# Side-chain edits in a minibinder against phosphoribosylglycinamide formyltransferase 1

A surface that mixes nonpolar side chains with charged groups and exposed backbone poses a double problem: a binder has to cover the greasy parts while compensating any polar group it takes away from water. Such a site, formed by helices and loops, lies on phosphoribosylglycinamide formyltransferase 1 from the Patescibacteria group.

Target sequence: MGSIFMARERLATLISGGGTTMAEIIKAVKSGEIPDMEIACVISSKDNAGGLEKAKNLGVPETDIVTIDPHQVQFSEKLLEELRKRGVTVVTQNGWMPKTPENVIKAFKDKIFNQHPGPVPEFGGEGMYGRRVHAAVLLYRRWTLSSDWRRNEHWTEVIAQRVDKDFDKGAVLKRVRVAVLPTDTVEDLQGRALPVEHRLQIELLKDVAKGTIKELGKRQEIITSPSEKLVWELSKKTAILLYPEG

The binder has 68 residues, with two helices joined by a loop.

Starting design: MTLPEQIADADRRLKAADEAHYQEFIKLVDETYAEGADKPNPEQRRRFDAAFNRARGLDFLLTYLRSQ

In silico complex, binder last:
Amino acid sequence: MGSIFMARERLATLISGGGTTMAEIIKAVKSGEIPDMEIACVISSKDNAGGLEKAKNLGVPETDIVTIDPHQVQFSEKLLEELRKRGVTVVTQNGWMPKTPENVIKAFKDKIFNQHPGPVPEFGGEGMYGRRVHAAVLLYRRWTLSSDWRRNEHWTEVIAQRVDKDFDKGAVLKRVRVAVLPTDTVEDLQGRALPVEHRLQIELLKDVAKGTIKELGKRQEIITSPSEKLVWELSKKTAILLYPEG
Amino acid sequence: MTLPEQIADADRRLKAADEAHYQEFIKLVDETYAEGADKPNPEQRRRFDAAFNRARGLDFLLTYLRSQ
Repeated sequence: MGSIFMARERLATLISGGGTTMAEIIKAVKSGEIPDMEIACVISSKDNAGGLEKAKNLGVPETDIVTIDPHQVQFSEKLLEELRKRGVTVVTQNGWMPKTPENVIKAFKDKIFNQHPGPVPEFGGEGMYGRRVHAAVLLYRRWTLSSDWRRNEHWTEVIAQRVDKDFDKGAVLKRVRVAVLPTDTVEDLQGRALPVEHRLQIELLKDVAKGTIKELGKRQEIITSPSEKLVWELSKKTAILLYPEG
Repeated sequence: MTLPEQIADADRRLKAADEAHYQEFIKLVDETYAEGADKPNPEQRRRFDAAFNRARGLDFLLTYLRSQ
């Protein structure tokens, strides 16, 4: 067949929690909003992750909903095997807590994508997940005395990025600003950012299916002085203490 | 008080509340590490949260006054 038929991408989603982004991705695939893609599997690092029931309710076959304990000796081999036996071509990390094994990163080079609910590299990296990210941004914004950031230019970002073996070295592929209000709680900011995270992952996967991914250039740095750097470091430390489970 | 005076007073109180919250921020980190804990105890958390919420309330008040 001399067809111009595009091979379908086969998506695995990696989760550790509620799986709300995974659920929106599955809906977008099944509705045809993301063309030329199908759901190959959902893999959880926890057997009690709320996303497991969501995947089942959205019609993912139970044989394609897999839990792999990241503390197992064979974790890296089992994860790679589950992905390969299903012909996975694209991987998303959607609330995935374990460090993705190097054998998987190598096997799926340039095809593993992450979501992050805050600016990177500034509010990314090891330990920066969940509510910690929003808490760190809120604390930073209240404590920087030398920045125009405090006045009417308050924002955070939601990003989509490629996974790299080094934390925070993966290319940023999508970036959207989200307003930060002086009266925000962590819950307010998280609630405003979450729909943007969902949409951004869907838009990324459309680009993956079309082969039109573009890496973004650097933006202007957020942290530009020694005093801002001190506040930034303290804000991240404090956010981890305030939200030890994220 | 006139509206401009109310705004100036709220702004002054916000600056003081921000400074107090910054001091509680430092204290939270120092006390938690001194105890060798991986998170603050409930009283430390409540004290930090109270300072944060006071500053947040003054931000809300100031926003309201400026909208009049």

All structures and outcomes here come from computation, and none is measured. Each variant is made from and compared with the incumbent, the best design so far. Edited residues always belong to the binder.

## Arginine 45 to tryptophan and aspartate 59 to glutamine

Changing arginine 45 to tryptophan and aspartate 59 to glutamine gives a predicted loss. On the starting design's second helix, Arg45 touches target Leu242 and hydrogen-bonds to its backbone, while Asp59 forms a salt bridge with target Arg142. The variant cannot be placed reliably on the target, and either edit could be responsible.

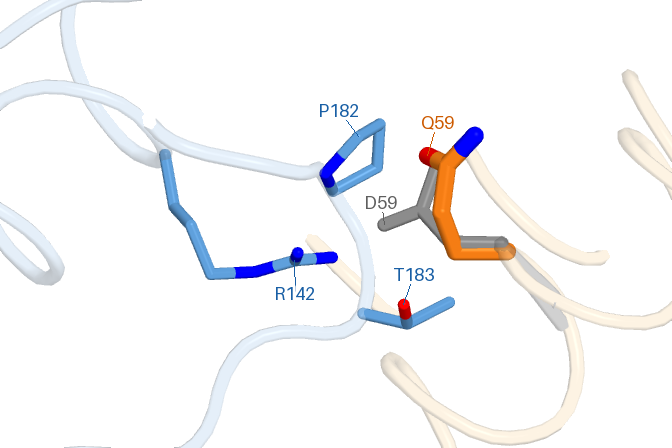
Aspartate 59 to glutamine, overlaid on the earlier design's pose, with the old side chain gray, the new one orange and target Arg142, Pro182 and Thr183 blue. In every panel, a dashed line is a polar contact in that particular model; the discussion ignores those that don't recur across predictions.

## Proline 40 to methionine

Computed binding goes down on changing proline 40 to methionine. Pro40 sits in the binder's loop against target Leu241. The variant yields no dependable complex, but proline's rigid ring may shape the loop in a way that flexible methionine cannot.

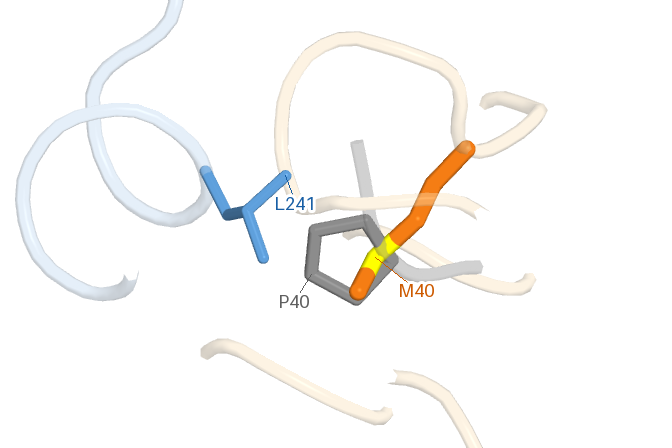
Proline 40 to methionine, overlaid on the earlier design's pose, beside target Leu241.

## Lysine 39 to threonine

Lysine 39 to threonine comes out behind in the prediction. Lys39, also in the loop, lies against target Pro244. Short, branched threonine may fail to reach that ring, although the variant's placement is too uncertain to tell.

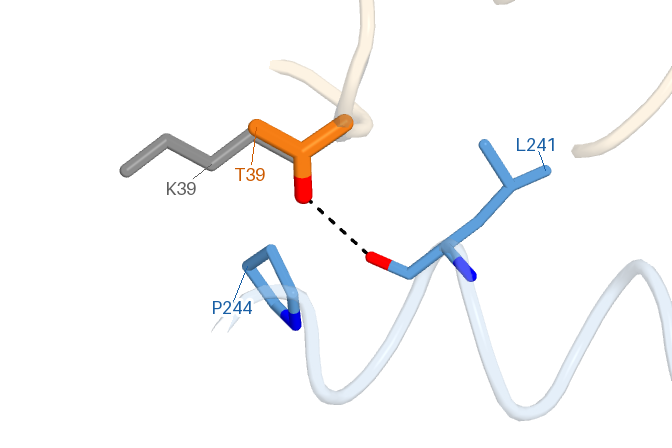
Lysine 39 to threonine, with target Leu241 and Pro244.

## Arginine 56 to threonine

Arginine 56 to threonine is expected to reduce affinity. From the second helix, Arg56 lies along target Thr183 and Thr185, hydrogen-bonds to the Thr183 backbone and pairs with target Asp188. No trustworthy arrangement emerges for threonine, which presumably lacks the reach and charge to substitute.

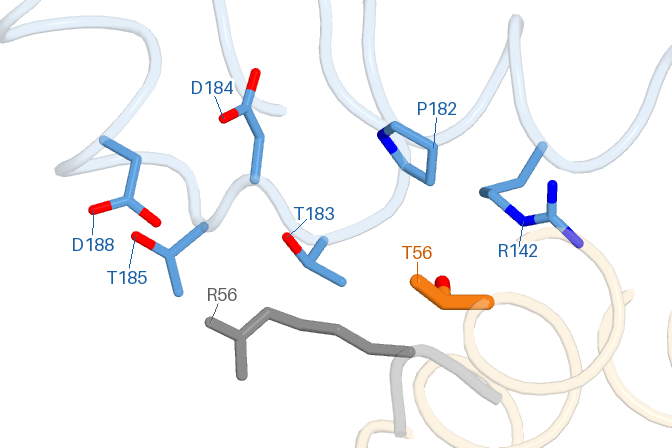
Arginine 56 to threonine, with target Thr183, Thr185 and Asp188.

## Aspartate 59 to proline

With aspartate 59 to proline, the modelled interaction gets weaker. The edit removes the carboxylate that pairs with target Arg142, and the new contacts are unresolved. Lacking a backbone amide hydrogen, proline may also distort the second helix.

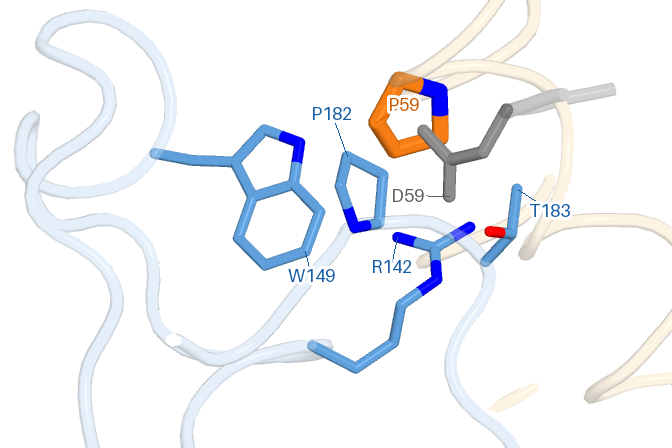
Aspartate 59 to proline, near target Arg142 and Pro182.

## Aspartate 18 to glutamate and tyrosine 22 to arginine

Together, aspartate 18 to glutamate and tyrosine 22 to arginine bring a predicted loss. On the first helix, Asp18 forms a salt bridge with target Arg142, and Tyr22 rests against target Trp143. A longer acid or a lost aromatic ring could spoil the fit, but no reliable structure is available to distinguish them.

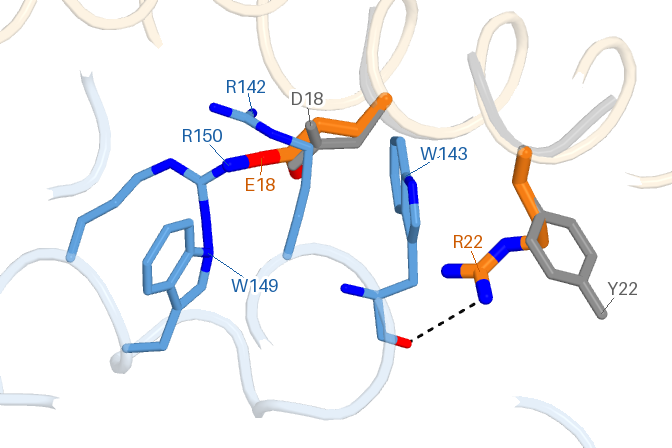
Aspartate 18 to glutamate and tyrosine 22 to arginine, with target Arg142 and Trp143.

## Leucine 14 to phenylalanine and histidine 21 to isoleucine

The variant combining leucine 14 to phenylalanine with histidine 21 to isoleucine comes out behind in the prediction. In the incumbent's first helix, Leu14 grazes target Arg142 and His21 meets target Trp143. Added bulk or the missing histidine ring might be the cause, but the variant's binding geometry is uncertain.

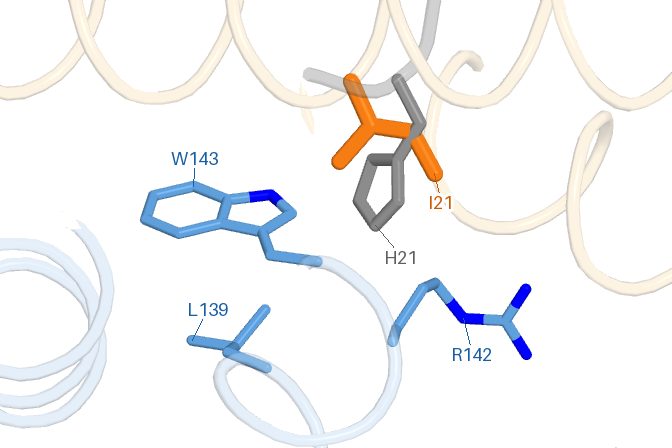
Histidine 21 to isoleucine, with target Leu139, Arg142 and Trp143.

## Tyrosine 33 to arginine

Tyrosine 33 to arginine leaves computed binding about level. Tyr33, on the first helix, only brushes target Lys237, and arginine puts a like charge beside it. Binder Leu28, Phe52 and Arg56 also lose their respective contacts with target Leu242, Arg142 and Asp188. These changes do not explain the neutral result. The starting design remains the incumbent.

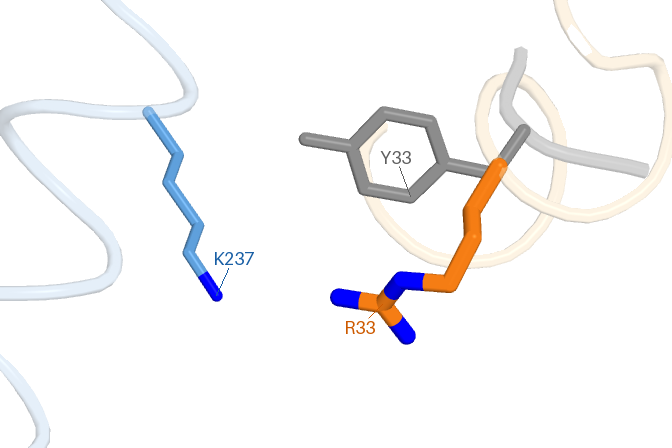
Tyrosine 33 to arginine, beside target Lys237.

## Aspartate 59 to serine

Aspartate 59 to serine produces a large predicted gain and is carried forward. Serine keeps the contact with target Pro182 and replaces the salt bridge to target Arg142 with a hydrogen bond. The backbone of binder Ala55 gains a hydrogen bond to the same arginine, while binder Arg56 loses its salt bridge with target Asp188. The small hydroxyl side chain may let Arg142 settle closer to the helix, and it should cost less to strip of water than a carboxylate.

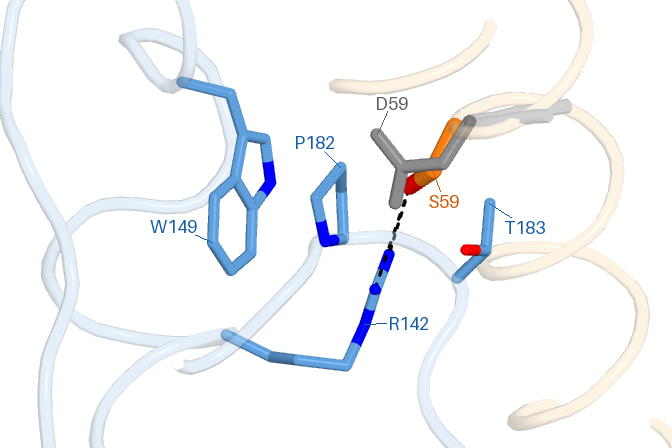
Aspartate 59 to serine, with target Arg142, Trp149, Pro182 and Thr183.

## Serine 59 to glutamine

On changing serine 59 to glutamine, the modelled interaction gets much weaker. Serine's fit against target Arg142 and Pro182 gives way to a poorly defined complex, so Ser59 stays. Glutamine can also hydrogen-bond, which suggests that size matters here as well as polarity.

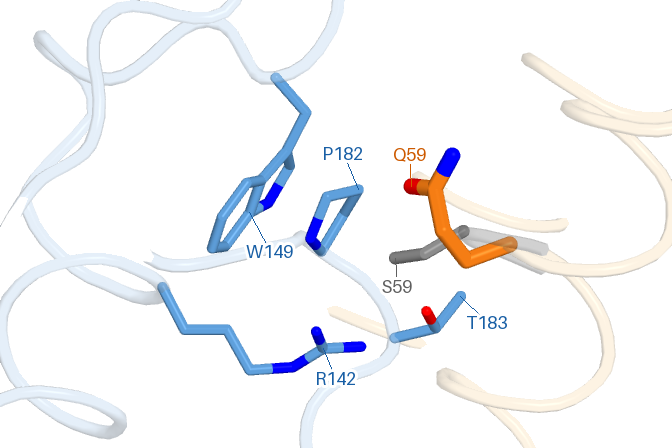
Serine 59 to glutamine, near target Arg142 and Pro182.

## Phenylalanine 25 to leucine

Phenylalanine 25 to leucine is expected to enhance affinity, and this variant becomes the incumbent. Phe25, on the first helix, contacts target Leu139, Trp143, Leu234 and Thr238, whereas leucine retains only Leu234 and Thr238. A gain despite reduced contact suggests that the ring crowds this patch.

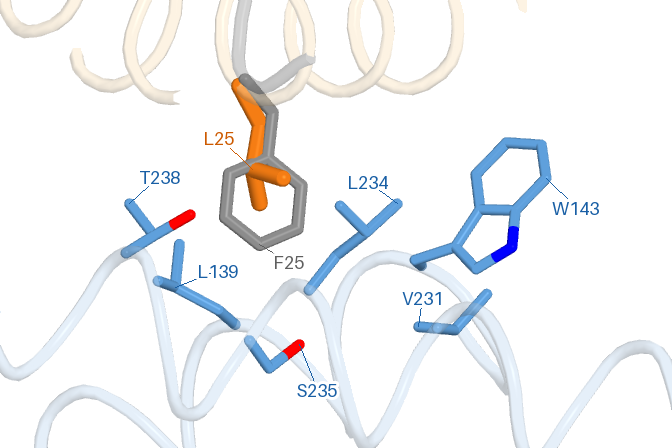
Phenylalanine 25 to leucine, among target Leu139, Trp143, Leu234 and Thr238.

## Aspartate 11 to glutamate and leucine 25 to alanine

Computed binding goes up sharply with aspartate 11 to glutamate and leucine 25 to alanine, and both edits are kept. On the first helix, Glu11 rests against target Ser147, which Asp11 scarcely reaches. Ala25 keeps target Leu234 and exchanges Thr238 for Trp143. Elsewhere, binder Ile26, Phe48 and Leu62 gain contacts with target Leu234, Leu139 and Ser147, respectively. Small, helix-favoring alanine may let the surfaces close together, but its share cannot be separated from glutamate's.

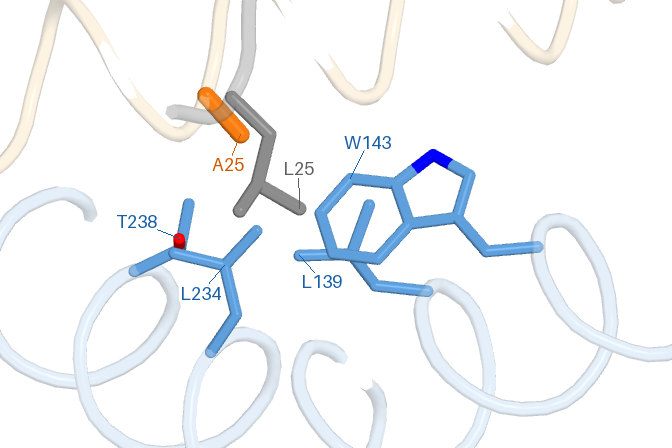
Leucine 25 to alanine, among target Leu139, Trp143, Leu234 and Thr238.

## Tyrosine 22 to arginine

Alone, tyrosine 22 to arginine makes little difference to the prediction and is not adopted. Tyrosine covers target Trp143, Val231 and Leu234. Arginine keeps only Trp143, while binder Leu28 picks up target Leu241. This tolerance casts suspicion on Glu18 in the earlier pairing, although the surrounding design has since changed.

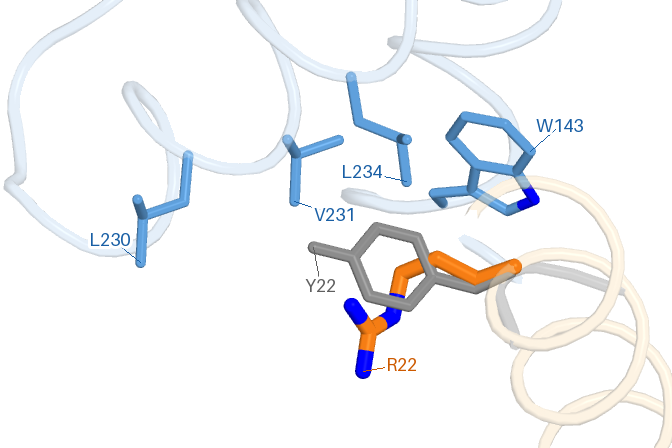
Tyrosine 22 to arginine, with target Trp143, Val231 and Leu234.

## Phenylalanine 52 to glutamate and phenylalanine 60 to threonine

Predicted affinity holds roughly steady with phenylalanine 52 to glutamate and phenylalanine 60 to threonine, and the incumbent stands. On the second helix, Phe52 lies against target Leu138 and Arg142, and Phe60 against target Thr183. Their replacements hardly reach the target. Binder Asp18 also loses its salt bridge, Phe48 its contact with target Leu139, and Arg56 its hydrogen bond to the target backbone. The contacts leave the lack of a penalty unexplained.

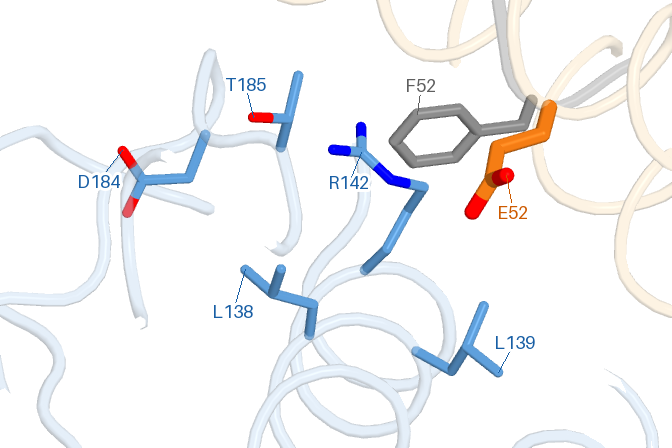
Phenylalanine 52 to glutamate, with target Leu138, Leu139 and Arg142.

## Arginine 66 to asparagine

Arginine 66 to asparagine comes out about even in the prediction and is set aside. Near the end of the second helix, Arg66 hydrogen-bonds to the backbone of target Ser147. Asparagine merely skims target Arg150, and binder Leu62 parts from Ser147. These contacts may be too peripheral to contribute much.

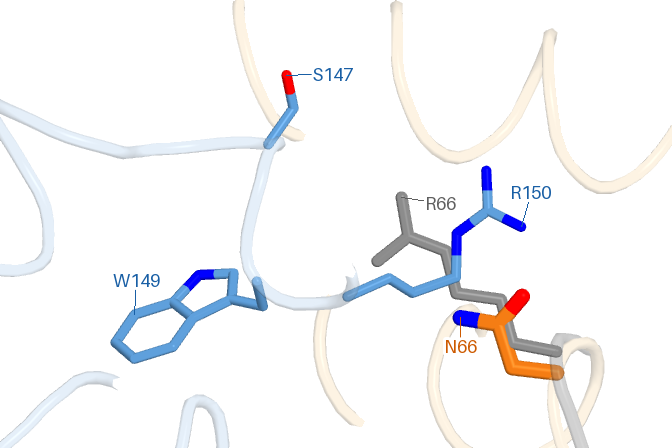
Arginine 66 to asparagine, with target Ser147, Trp149 and Arg150.

## Lysine 15 to tyrosine and phenylalanine 48 to tryptophan

The modelled interaction is essentially unchanged by lysine 15 to tyrosine and phenylalanine 48 to tryptophan, so neither is kept. Either residue at position 15, on the first helix, only grazes target Ser146. On the second helix, Trp48 retains phenylalanine's contacts with target Leu139, Thr238 and Leu242 and adds Trp143. The larger ring appears to fit without evident benefit.

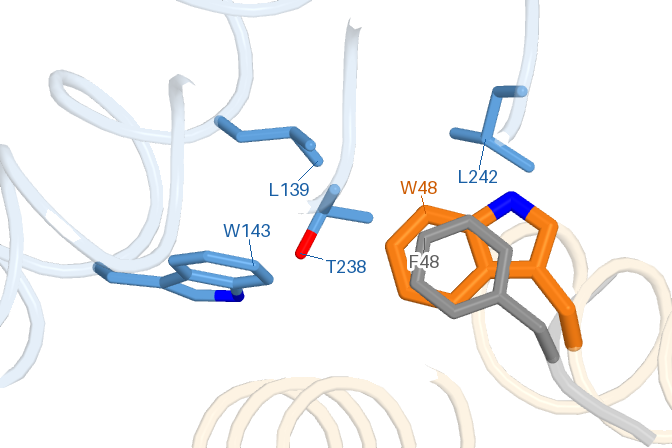
Phenylalanine 48 to tryptophan, among target Leu139, Trp143, Thr238 and Leu242.

## Lysine 15 to histidine

Lysine 15 to histidine gives no clear predicted gain or loss, and lysine stays. Both side chains make only glancing contact with target Ser146, as does tyrosine, which suggests that this position has little role at the interface.

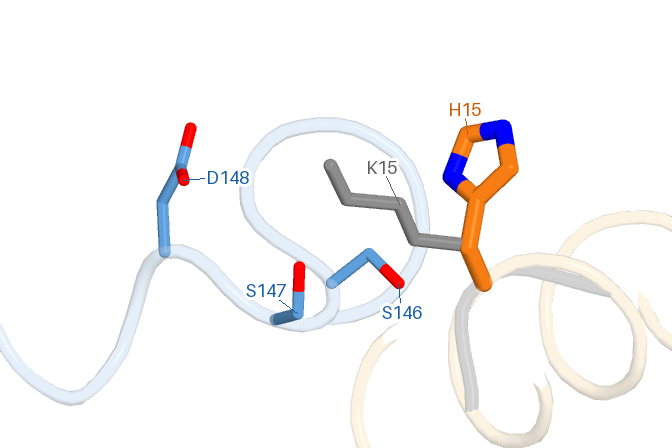
Lysine 15 to histidine, near target Ser146, Ser147 and Asp148.

## The edits carried forward

The best design carries aspartate 11 to glutamate, phenylalanine 25 to alanine and aspartate 59 to serine. It comes out far ahead of the start in the prediction, with a confidently modelled interface.

Final design: MTLPEQIADAERRLKAADEAHYQEAIKLVDETYAEGADKPNPEQRRRFDAAFNRARGLSFLLTYLRSQ

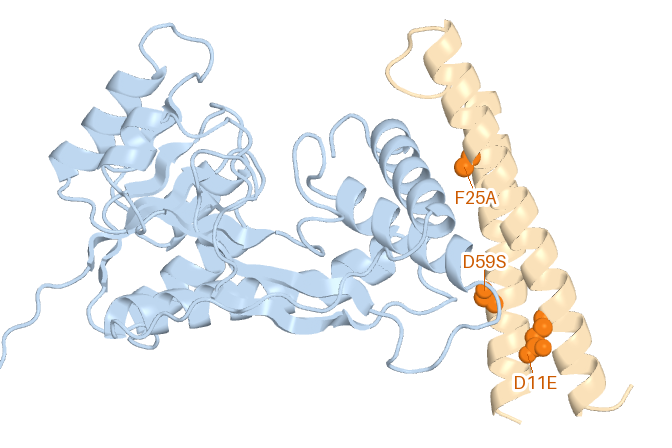
The whole final complex, with the target pale blue, the binder pale orange and side chains that differ from the start as orange spheres.

The predictions favor small side chains at two binder positions. Position 59 does best with serine, a compact hydrogen-bonding partner for target Arg142, and worse with aspartate, glutamine or proline. Position 25, facing target Trp143 and Leu234, prefers leucine to phenylalanine, and the best result pairs alanine there with Glu11.

Around these, the predictions favor keeping binder Lys39 and Pro40 against target Pro244 and Leu241, and the long, charged Arg56 along the target's Thr183 loop. Binder Asp18, His21 and Arg45 supply polar contacts that seem prudent to retain, though they are tested only in paired edits. Positions 15, 22, 33, 48, 52, 60 and 66 tolerate the replacements tried. The main things to avoid, by these predictions, are bulk at 25 or 59, proline within the second helix, and shortening Arg56 or disturbing the binder's loop.